Side-chain swaps in an antibody against an HPF/RaiA family protein

The target is an HPF/RaiA family ribosome-associated protein from Chromatiaceae: MSVRISGDMLALDRKIKKRINQLAAALEARFPNQPLEIQARISEEFDQLHGHRVRCELLTVAQERQQVIVREARKQAEEAIDAAFAGLKTKLRRLRTRDLGKQLKQTMLHATGT

The starting antibody Fv, numbered sequentially along each chain, is: VH: EVQLEQSGAELMKPGASVKISCKATGYNFTRSLFEWIKQRPGHSLEWIGEISLYSRSIYYNEKVKGKVTFTADASSNTAYMQLSSLTSEDSAVYYCARIYRSDVYWGQGTTLTVSS VL: DIELTQSPATLSVTPGDSVSLSCRASQSVSNELHWYQQKSHESPRLLIKYASTLMSGIPSRFSGSGSGTDFTLSINSVETEDFGVYFCQQSGSDSSTFGGGTKLDIK

The two are predicted to dock like this:
Amino acid sequence: MSVRISGDMLALDRKIKKRINQLAAALEARFPNQPLEIQARISEEFDQLHGHRVRCELLTVAQERQQVIVREARKQAEEAIDAAFAGLKTKLRRLRTRDLGKQLKQTMLHATGT
Amino acid sequence: EVQLEQSGAELMKPGASVKISCKATGYNFTRSLFEWIKQRPGHSLEWIGEISLYSRSIYYNEKVKGKVTFTADASSNTAYMQLSSLTSEDSAVYYCARIYRSDVYWGQGTTLTVSS
Amino acid sequence: DIELTQSPATLSVTPGDSVSLSCRASQSVSNELHWYQQKSHESPRLLIKYASTLMSGIPSRFSGSGSGTDFTLSINSVETEDFGVYFCQQSGSDSSTFGGGTKLDIK
Repeated sequence: MSVRISGDMLALDRKIKKRINQLAAALEARFPNQPLEIQARISEEFDQLHGHRVRCELLTVAQERQQVIVREARKQAEEAIDAAFAGLKTKLRRLRTRDLGKQLKQTMLHATGT
Repeated sequence: EVQLEQSGAELMKPGASVKISCKATGYNFTRSLFEWIKQRPGHSLEWIGEISLYSRSIYYNEKVKGKVTFTADASSNTAYMQLSSLTSEDSAVYYCARIYRSDVYWGQGTTLTVSS
Repeated sequence: DIELTQSPATLSVTPGDSVSLSCRASQSVSNELHWYQQKSHESPRLLIKYASTLMSGIPSRFSGSGSGTDFTLSINSVETEDFGVYFCQQSGSDSSTFGGGTKLDIK
């Protein structure tokens, strides 16, 4: 399994766990050449401005030991979870694009000798 | 301080139904997950199922489908478990446990005795 | 259902001893293994969640380890208040299950 779920005991909610597992599987399918192990931490918090919220914190280690962390908080768990996985997807895509750009820059430097 | 108070002991005849209550105090009732646990004398704990007021979901242990019904009443901050078609195998202590934030809060248990 | 096998069934110790209680799952439950203490005529008390996270208010002599199928609850320097029955519980499948328990007796 590619995801470990922890945090407040609310993380034991079976509907929440199923959503997290579903989104993790979808994300893993989007990055097939990048094995992912995701740690998902679900917790409740009180924000003086926003009241009670659910925080979803996602941590993964991408290729070459790059840590990626996403934190989202919303009034409802599903919203926080969905936002966190969307954010993780965006960060992973940006890292992939950055790596391709680095390879192109290295190639250009060798070709021109500058 | 969070407290859970369960309804009192029940003495029932086979074939009857019983409804056990679990009243919560102190916290926001609708942001809770309630677990129901059975413990027969000399046996381990048995998970009956859960009702989440947070995700609005109910899950039953497959072994008790058709015997158990969970409900909850937010106006009284009370979760309920109904057992139907009682047999002597249903004689046990029944616990509710409220899962809220980083903690688990247990009720005191409700003893159910089913005898003819 | 995932079966949890606890060993030993009973453990007699002198206060001050250090002990380890075993819980083995019939298939992987990842980190979703929780430890409870139940004293005579009391409700269970959660000690450790998610294999190794000590609950607030639980003495630091308690610790948990393991992942997948093999889990251990350790008590460093047992005190007289620690006797009772210890249960493991898995939440890694649709139907949660408990182990048969380990009774910790003070010798």

All structures and outcomes here are computed predictions, untested by experiment.

The first variant puts asparagine in place of heavy-chain Arg31, which rests against target His52, and lysine in place of light-chain Ser95, which grazes target Arg14. The predicted outcome for target engagement is a loss. Both new residues make only slight contact, and heavy-chain Tyr54 leaves target Ile16 and Ala77 to bond with Glu44, a shift that may explain the cost.

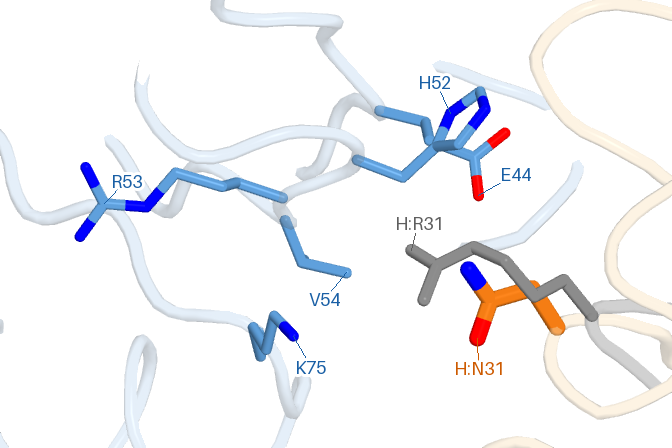
Asparagine (orange) in place of heavy-chain Arg31 (gray), with target residues including Glu44 and His52 (blue). Here and below, any dashes link polar atoms that lie close in one sampled model; some don't hold up in repeat predictions, and the text doesn't count them.

Glycine goes in place of heavy-chain Arg101, which touches target Glu44 and bonds backbone to backbone with Met9, and glutamine in place of light-chain Glu32, which forms a salt bridge with target Lys17. In the model, this variant seems to bind more strongly than the starting design, and both swaps are kept. The glycine backbone hydrogen-bonds to Glu44, and the glutamine to the backbone of target Ile5. Either bond could contribute.

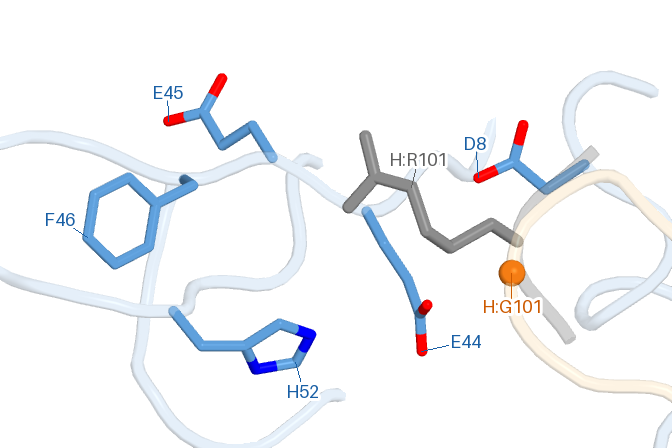
Glycine in place of heavy-chain Arg101, with target Asp8, Glu44 and His52.

Next comes phenylalanine in place of light-chain Tyr50, which lies against target Ser6 and Leu12 and hydrogen-bonds to the Asp8 backbone. Compared with the best design so far, this binder shows a predicted gain in affinity, and the swap stays. The ring loses its hydrogen bond but adds contacts with target Ile5 and Ala11. This largely nonpolar patch probably suits a ring without a hydroxyl.

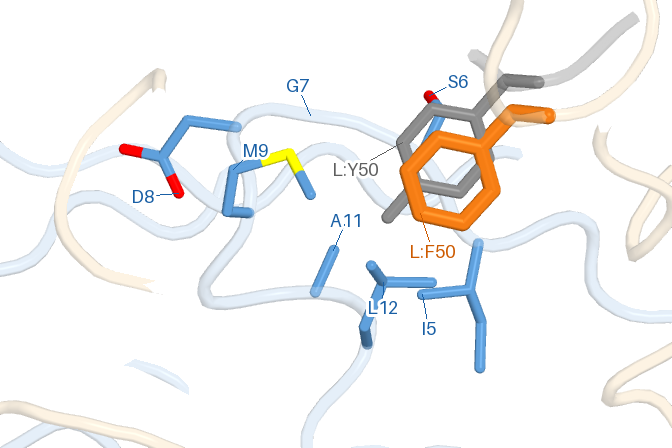
Phenylalanine in place of light-chain Tyr50, with target Ile5, Ser6, Ala11 and Leu12.

Heavy-chain Glu50 forms a salt bridge with target Arg14 but sits near the like-charged Asp13. Tyrosine in its place is predicted to leave binding unchanged, so glutamate remains. Tyrosine still touches Arg14 and bonds to its backbone, and relief of repulsion may offset the lost bridge.

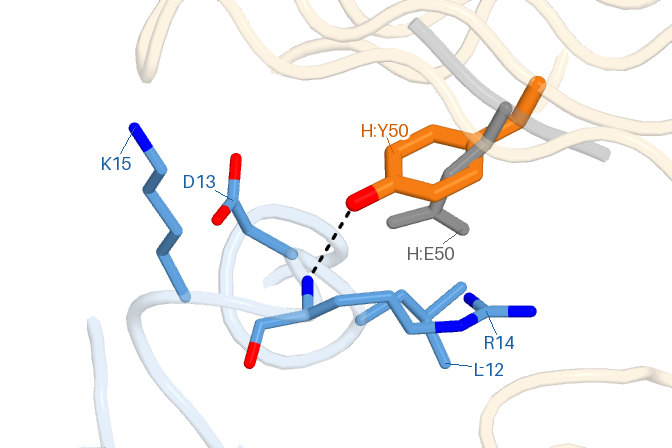
Tyrosine in place of heavy-chain Glu50, with target Asp13 and Arg14.

Binding is next examined with asparagine in place of light-chain Asp94, which has a backbone hydrogen bond to target Arg14 and a salt bridge to Lys18. The computed result is parity with the best design so far, which stands. Only the backbone bond survives, suggesting that the bridge adds little.

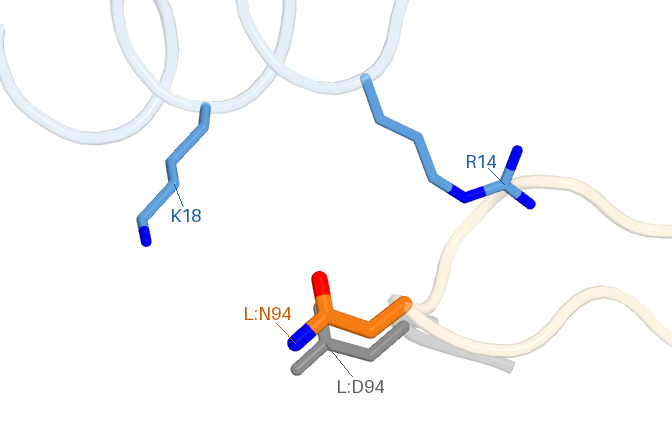
Asparagine in place of light-chain Asp94, with target Arg14 and Lys18.

Another variant has asparagine in place of heavy-chain Ser52, which hydrogen-bonds to target Asp13, and glycine in place of heavy-chain Tyr54, which nestles against target Leu10, Ile16 and Ala77. Predicted binding is weakened relative to the best design so far. Asparagine keeps the Asp13 bond, but glycine merely brushes target Gln76, and heavy-chain Ser55 loses its bonds to target Asp13 and Lys15. Removing the ring is a plausible cause, though neither swap is tested alone.

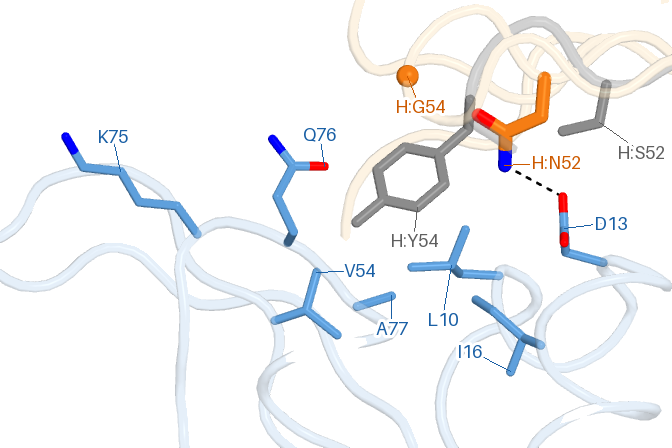
Glycine and asparagine in place of heavy-chain Tyr54 and Ser52, with target Leu10, Asp13, Ile16 and Ala77.

Tyrosine goes in place of heavy-chain Asp103, which hardly reaches target Met9. The modelled outcome for engagement is no change, and the swap is set aside. The ring finds no lasting contact, which probably explains why.

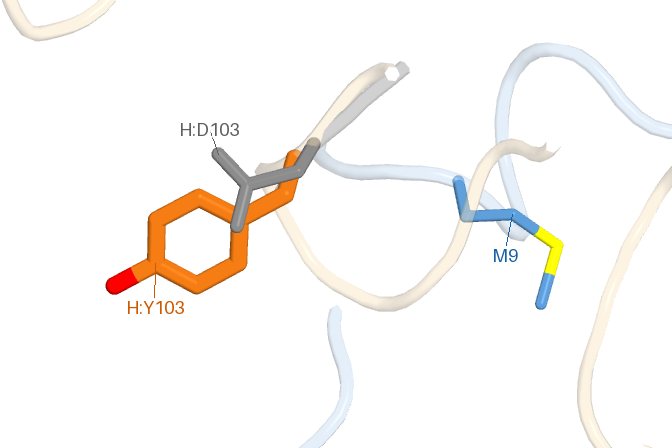
Tyrosine in place of heavy-chain Asp103, with target Met9.

Leucine in place of heavy-chain Ile99, which presses on target Met9, is paired with serine in place of the peripheral heavy-chain Asp103. The prediction suggests stronger binding than the best design so far, and both swaps carry forward. Leucine reaches target Leu12 as well as Met9, while serine stays marginal. Branching farther from the backbone may fit these nonpolar residues better, although serine could share the credit.

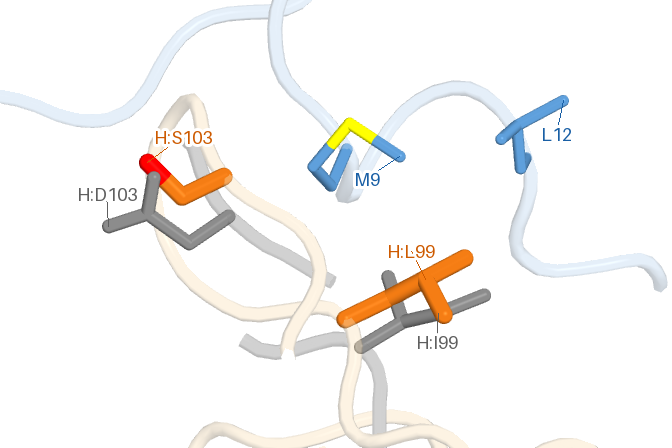
Leucine and serine in place of heavy-chain Ile99 and Asp103, with target Met9 and Leu12.

Valine goes in place of heavy-chain Gly101, whose backbone now bonds to target Met9 and Glu44, and methionine in place of light-chain Gln32, which bonds to target Ile5 and Lys17. Against the best design so far, computed affinity shows no change, and neither is kept. Valine retains the Met9 bond and leans on Glu44, while methionine meets target Ile5 and Leu12. New packing may balance the lost hydrogen bonds.

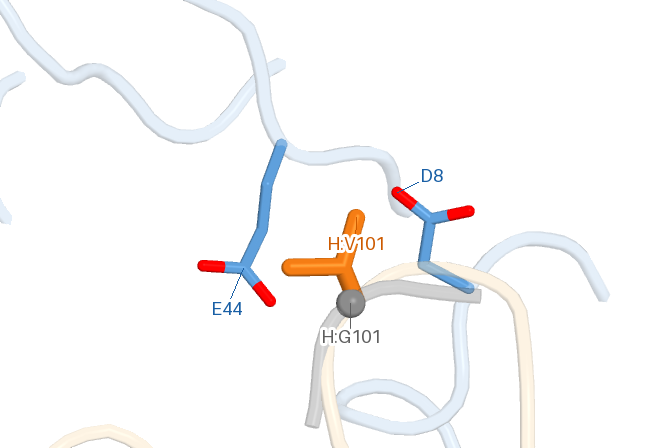
Valine in place of heavy-chain Gly101, with target Asp8 and Glu44.

Heavy-chain Tyr54 contacts target Leu10, Ile16, Val54 and Ala77, while light-chain Ser30 skims target Val3 and Arg4. Arginine in place of the tyrosine and asparagine in place of the serine leave predicted binding unchanged, and are dropped. Asparagine remains peripheral. Arginine keeps the Leu10 contact, pairs with target Glu44 and bonds to the Lys75 backbone, perhaps compensating for the ring as glycine cannot.

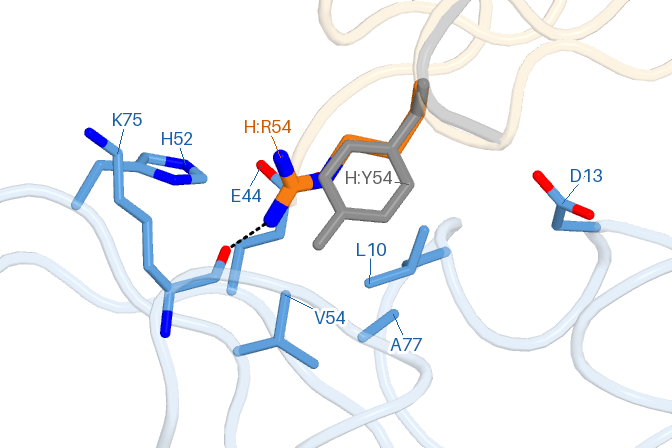
Arginine in place of heavy-chain Tyr54, with target Leu10, Glu44 and Lys75.

Binding is then examined with tryptophan in place of heavy-chain Tyr100 and phenylalanine in place of light-chain Met55, both at the fringe of target Met9. The predicted result matches the best design so far, so neither stays. Phenylalanine settles against Met9, apparently to little benefit, and tryptophan makes only glancing contacts.

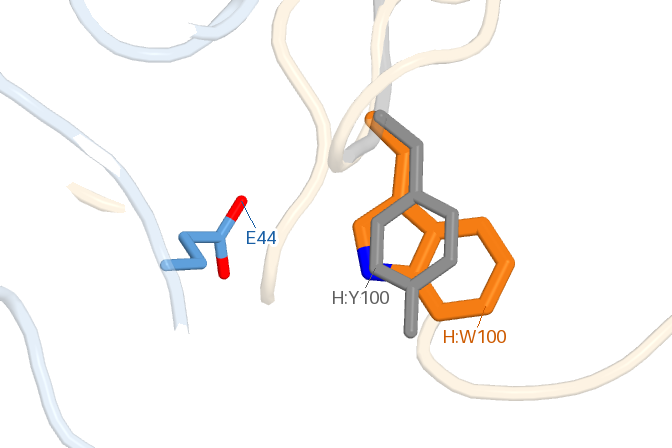
Tryptophan in place of heavy-chain Tyr100, with target Glu44.

Tryptophan in place of heavy-chain Tyr59, which lies along target Arg14, Lys15 and Lys18, accompanies alanine in place of the lightly engaged light-chain Ser30. Modelled binding is unchanged, and the best design so far stands. Alanine has no steady contact, and the larger ring touches the same residues, so its bulk seems to add nothing.

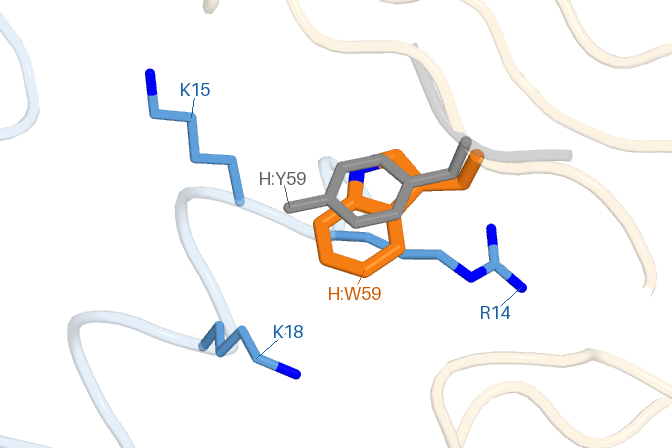
Tryptophan in place of heavy-chain Tyr59, with target Arg14, Lys15 and Lys18.

Isoleucine returns in place of heavy-chain Leu99, which contacts target Met9 and Leu12, with proline in place of heavy-chain Ser103, which grazes Met9. The expected outcome for engagement is a loss. Isoleucine misses Leu12, proline makes no stable contact, and light-chain Phe50 loses target Ile5, although other residues close around Met9. This fits a role for the Leu12 contact, but proline may also constrain the loop.

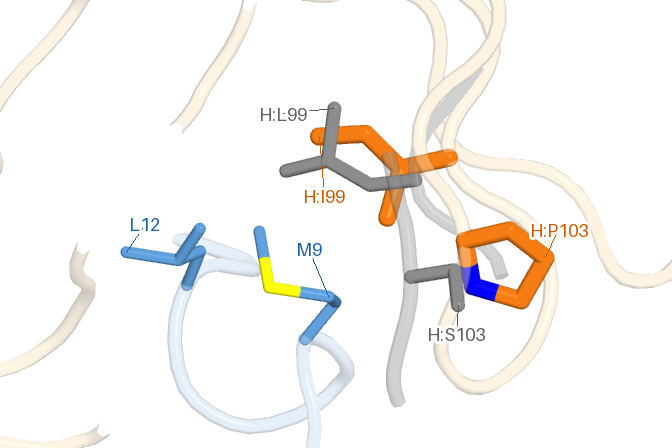
Isoleucine and proline in place of heavy-chain Leu99 and Ser103, with target Met9 and Leu12.

Asparagine goes in place of heavy-chain Ser57, which touches target Lys15, and glutamine in place of light-chain Asp94, the partner of target Arg14 and Lys18. In the model, this variant seems to bind about as strongly as the best design so far, and is not adopted. Contact with Lys15 loosens and the Lys18 bridge again appears dispensable, while glutamine preserves the backbone bond to Arg14.

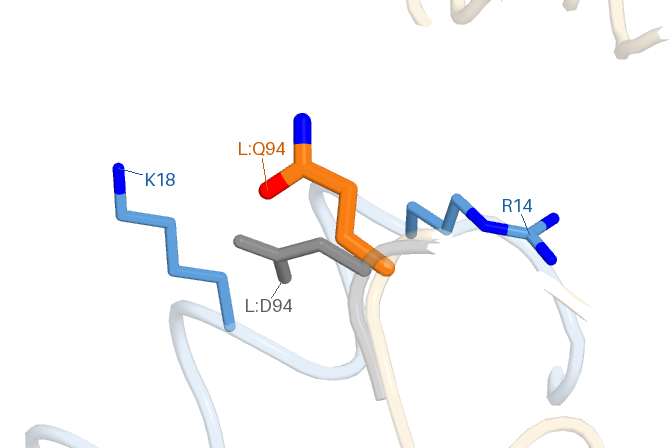
Glutamine in place of light-chain Asp94, with target Arg14 and Lys18.

Methionine in place of heavy-chain Tyr100 comes with arginine in place of heavy-chain Ser102. Both old residues brush target Met9, and the serine also Asp8. Compared with the best design so far, predicted affinity shows no change, and neither is retained. Methionine stays marginal, while arginine forms a salt bridge with Asp8 that may only repay the cost of shedding water.

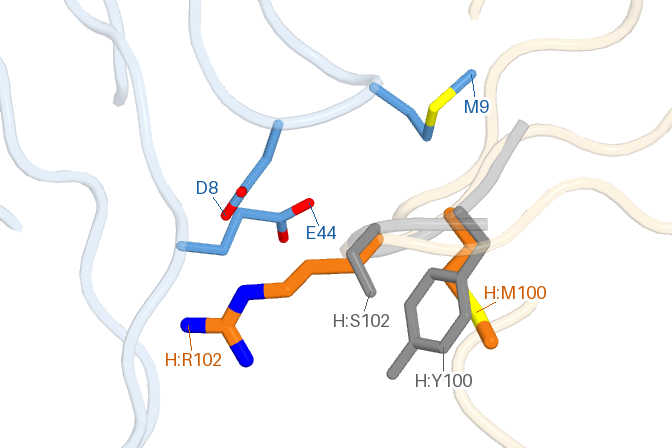
Arginine and methionine in place of heavy-chain Ser102 and Tyr100, with target Asp8, Met9 and Glu44.

Heavy-chain Tyr59 faces the positively charged target Arg14, Lys15 and Lys18. Glutamate in its place leaves computed binding unchanged, so tyrosine stays. Glutamate touches only Arg14 and forms no salt bridge, though general charge attraction might offset the lost packing.

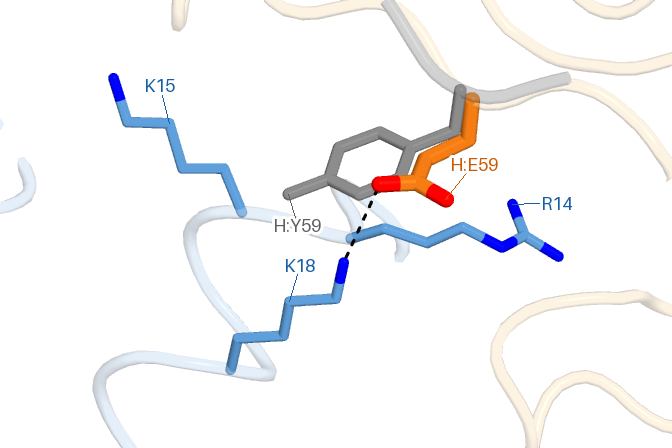
Glutamate in place of heavy-chain Tyr59, with target Arg14, Lys15 and Lys18.

Binding is also examined with glutamate in place of heavy-chain Tyr100, which scarcely meets target Met9. The predicted result is parity, and the swap is left out. Glutamate is just as remote, suggesting that this side chain matters little.

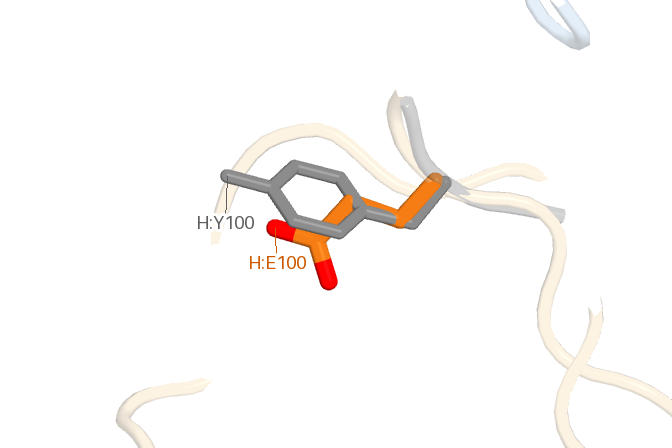
Glutamate in place of heavy-chain Tyr100, with no target residue near enough to draw.

The best design overall carries heavy-chain Leu99, Gly101 and Ser103 with light-chain Gln32 and Phe50. Its interface is modelled with confidence, and it is predicted to bind far better than the start: VH: EVQLEQSGAELMKPGASVKISCKATGYNFTRSLFEWIKQRPGHSLEWIGEISLYSRSIYYNEKVKGKVTFTADASSNTAYMQLSSLTSEDSAVYYCARLYGSSVYWGQGTTLTVSS VL: DIELTQSPATLSVTPGDSVSLSCRASQSVSNQLHWYQQKSHESPRLLIKFASTLMSGIPSRFSGSGSGTDFTLSINSVETEDFGVYFCQQSGSDSSTFGGGTKLDIK

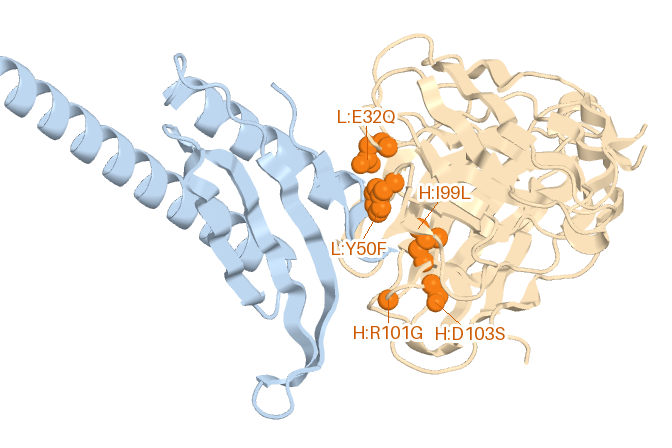
The final complex, with the target pale blue, the binder pale orange and the changed side chains as orange spheres.

The predictions favor nonpolar packing around target Ile5, Met9, Ala11 and Leu12, supplied by phenylalanine at light-chain 50 and probably leucine at heavy-chain 99. They prefer glycine at heavy-chain 101 with glutamine at light-chain 32 to the original charged pair, though valine with methionine serves about equally. Heavy-chain 54 appears to need a large side chain, such as tyrosine or arginine, that reaches target Leu10, while heavy-chain Ser52 and Ser55 supply hydrogen bonds to target Asp13. Extra bulk or charge at the margins brings no predicted gain. The swaps to avoid, each tested only as a pair, are heavy-chain Asn52 with Gly54, heavy-chain Ile99 with Pro103, and heavy-chain Asn31 with light-chain Lys95.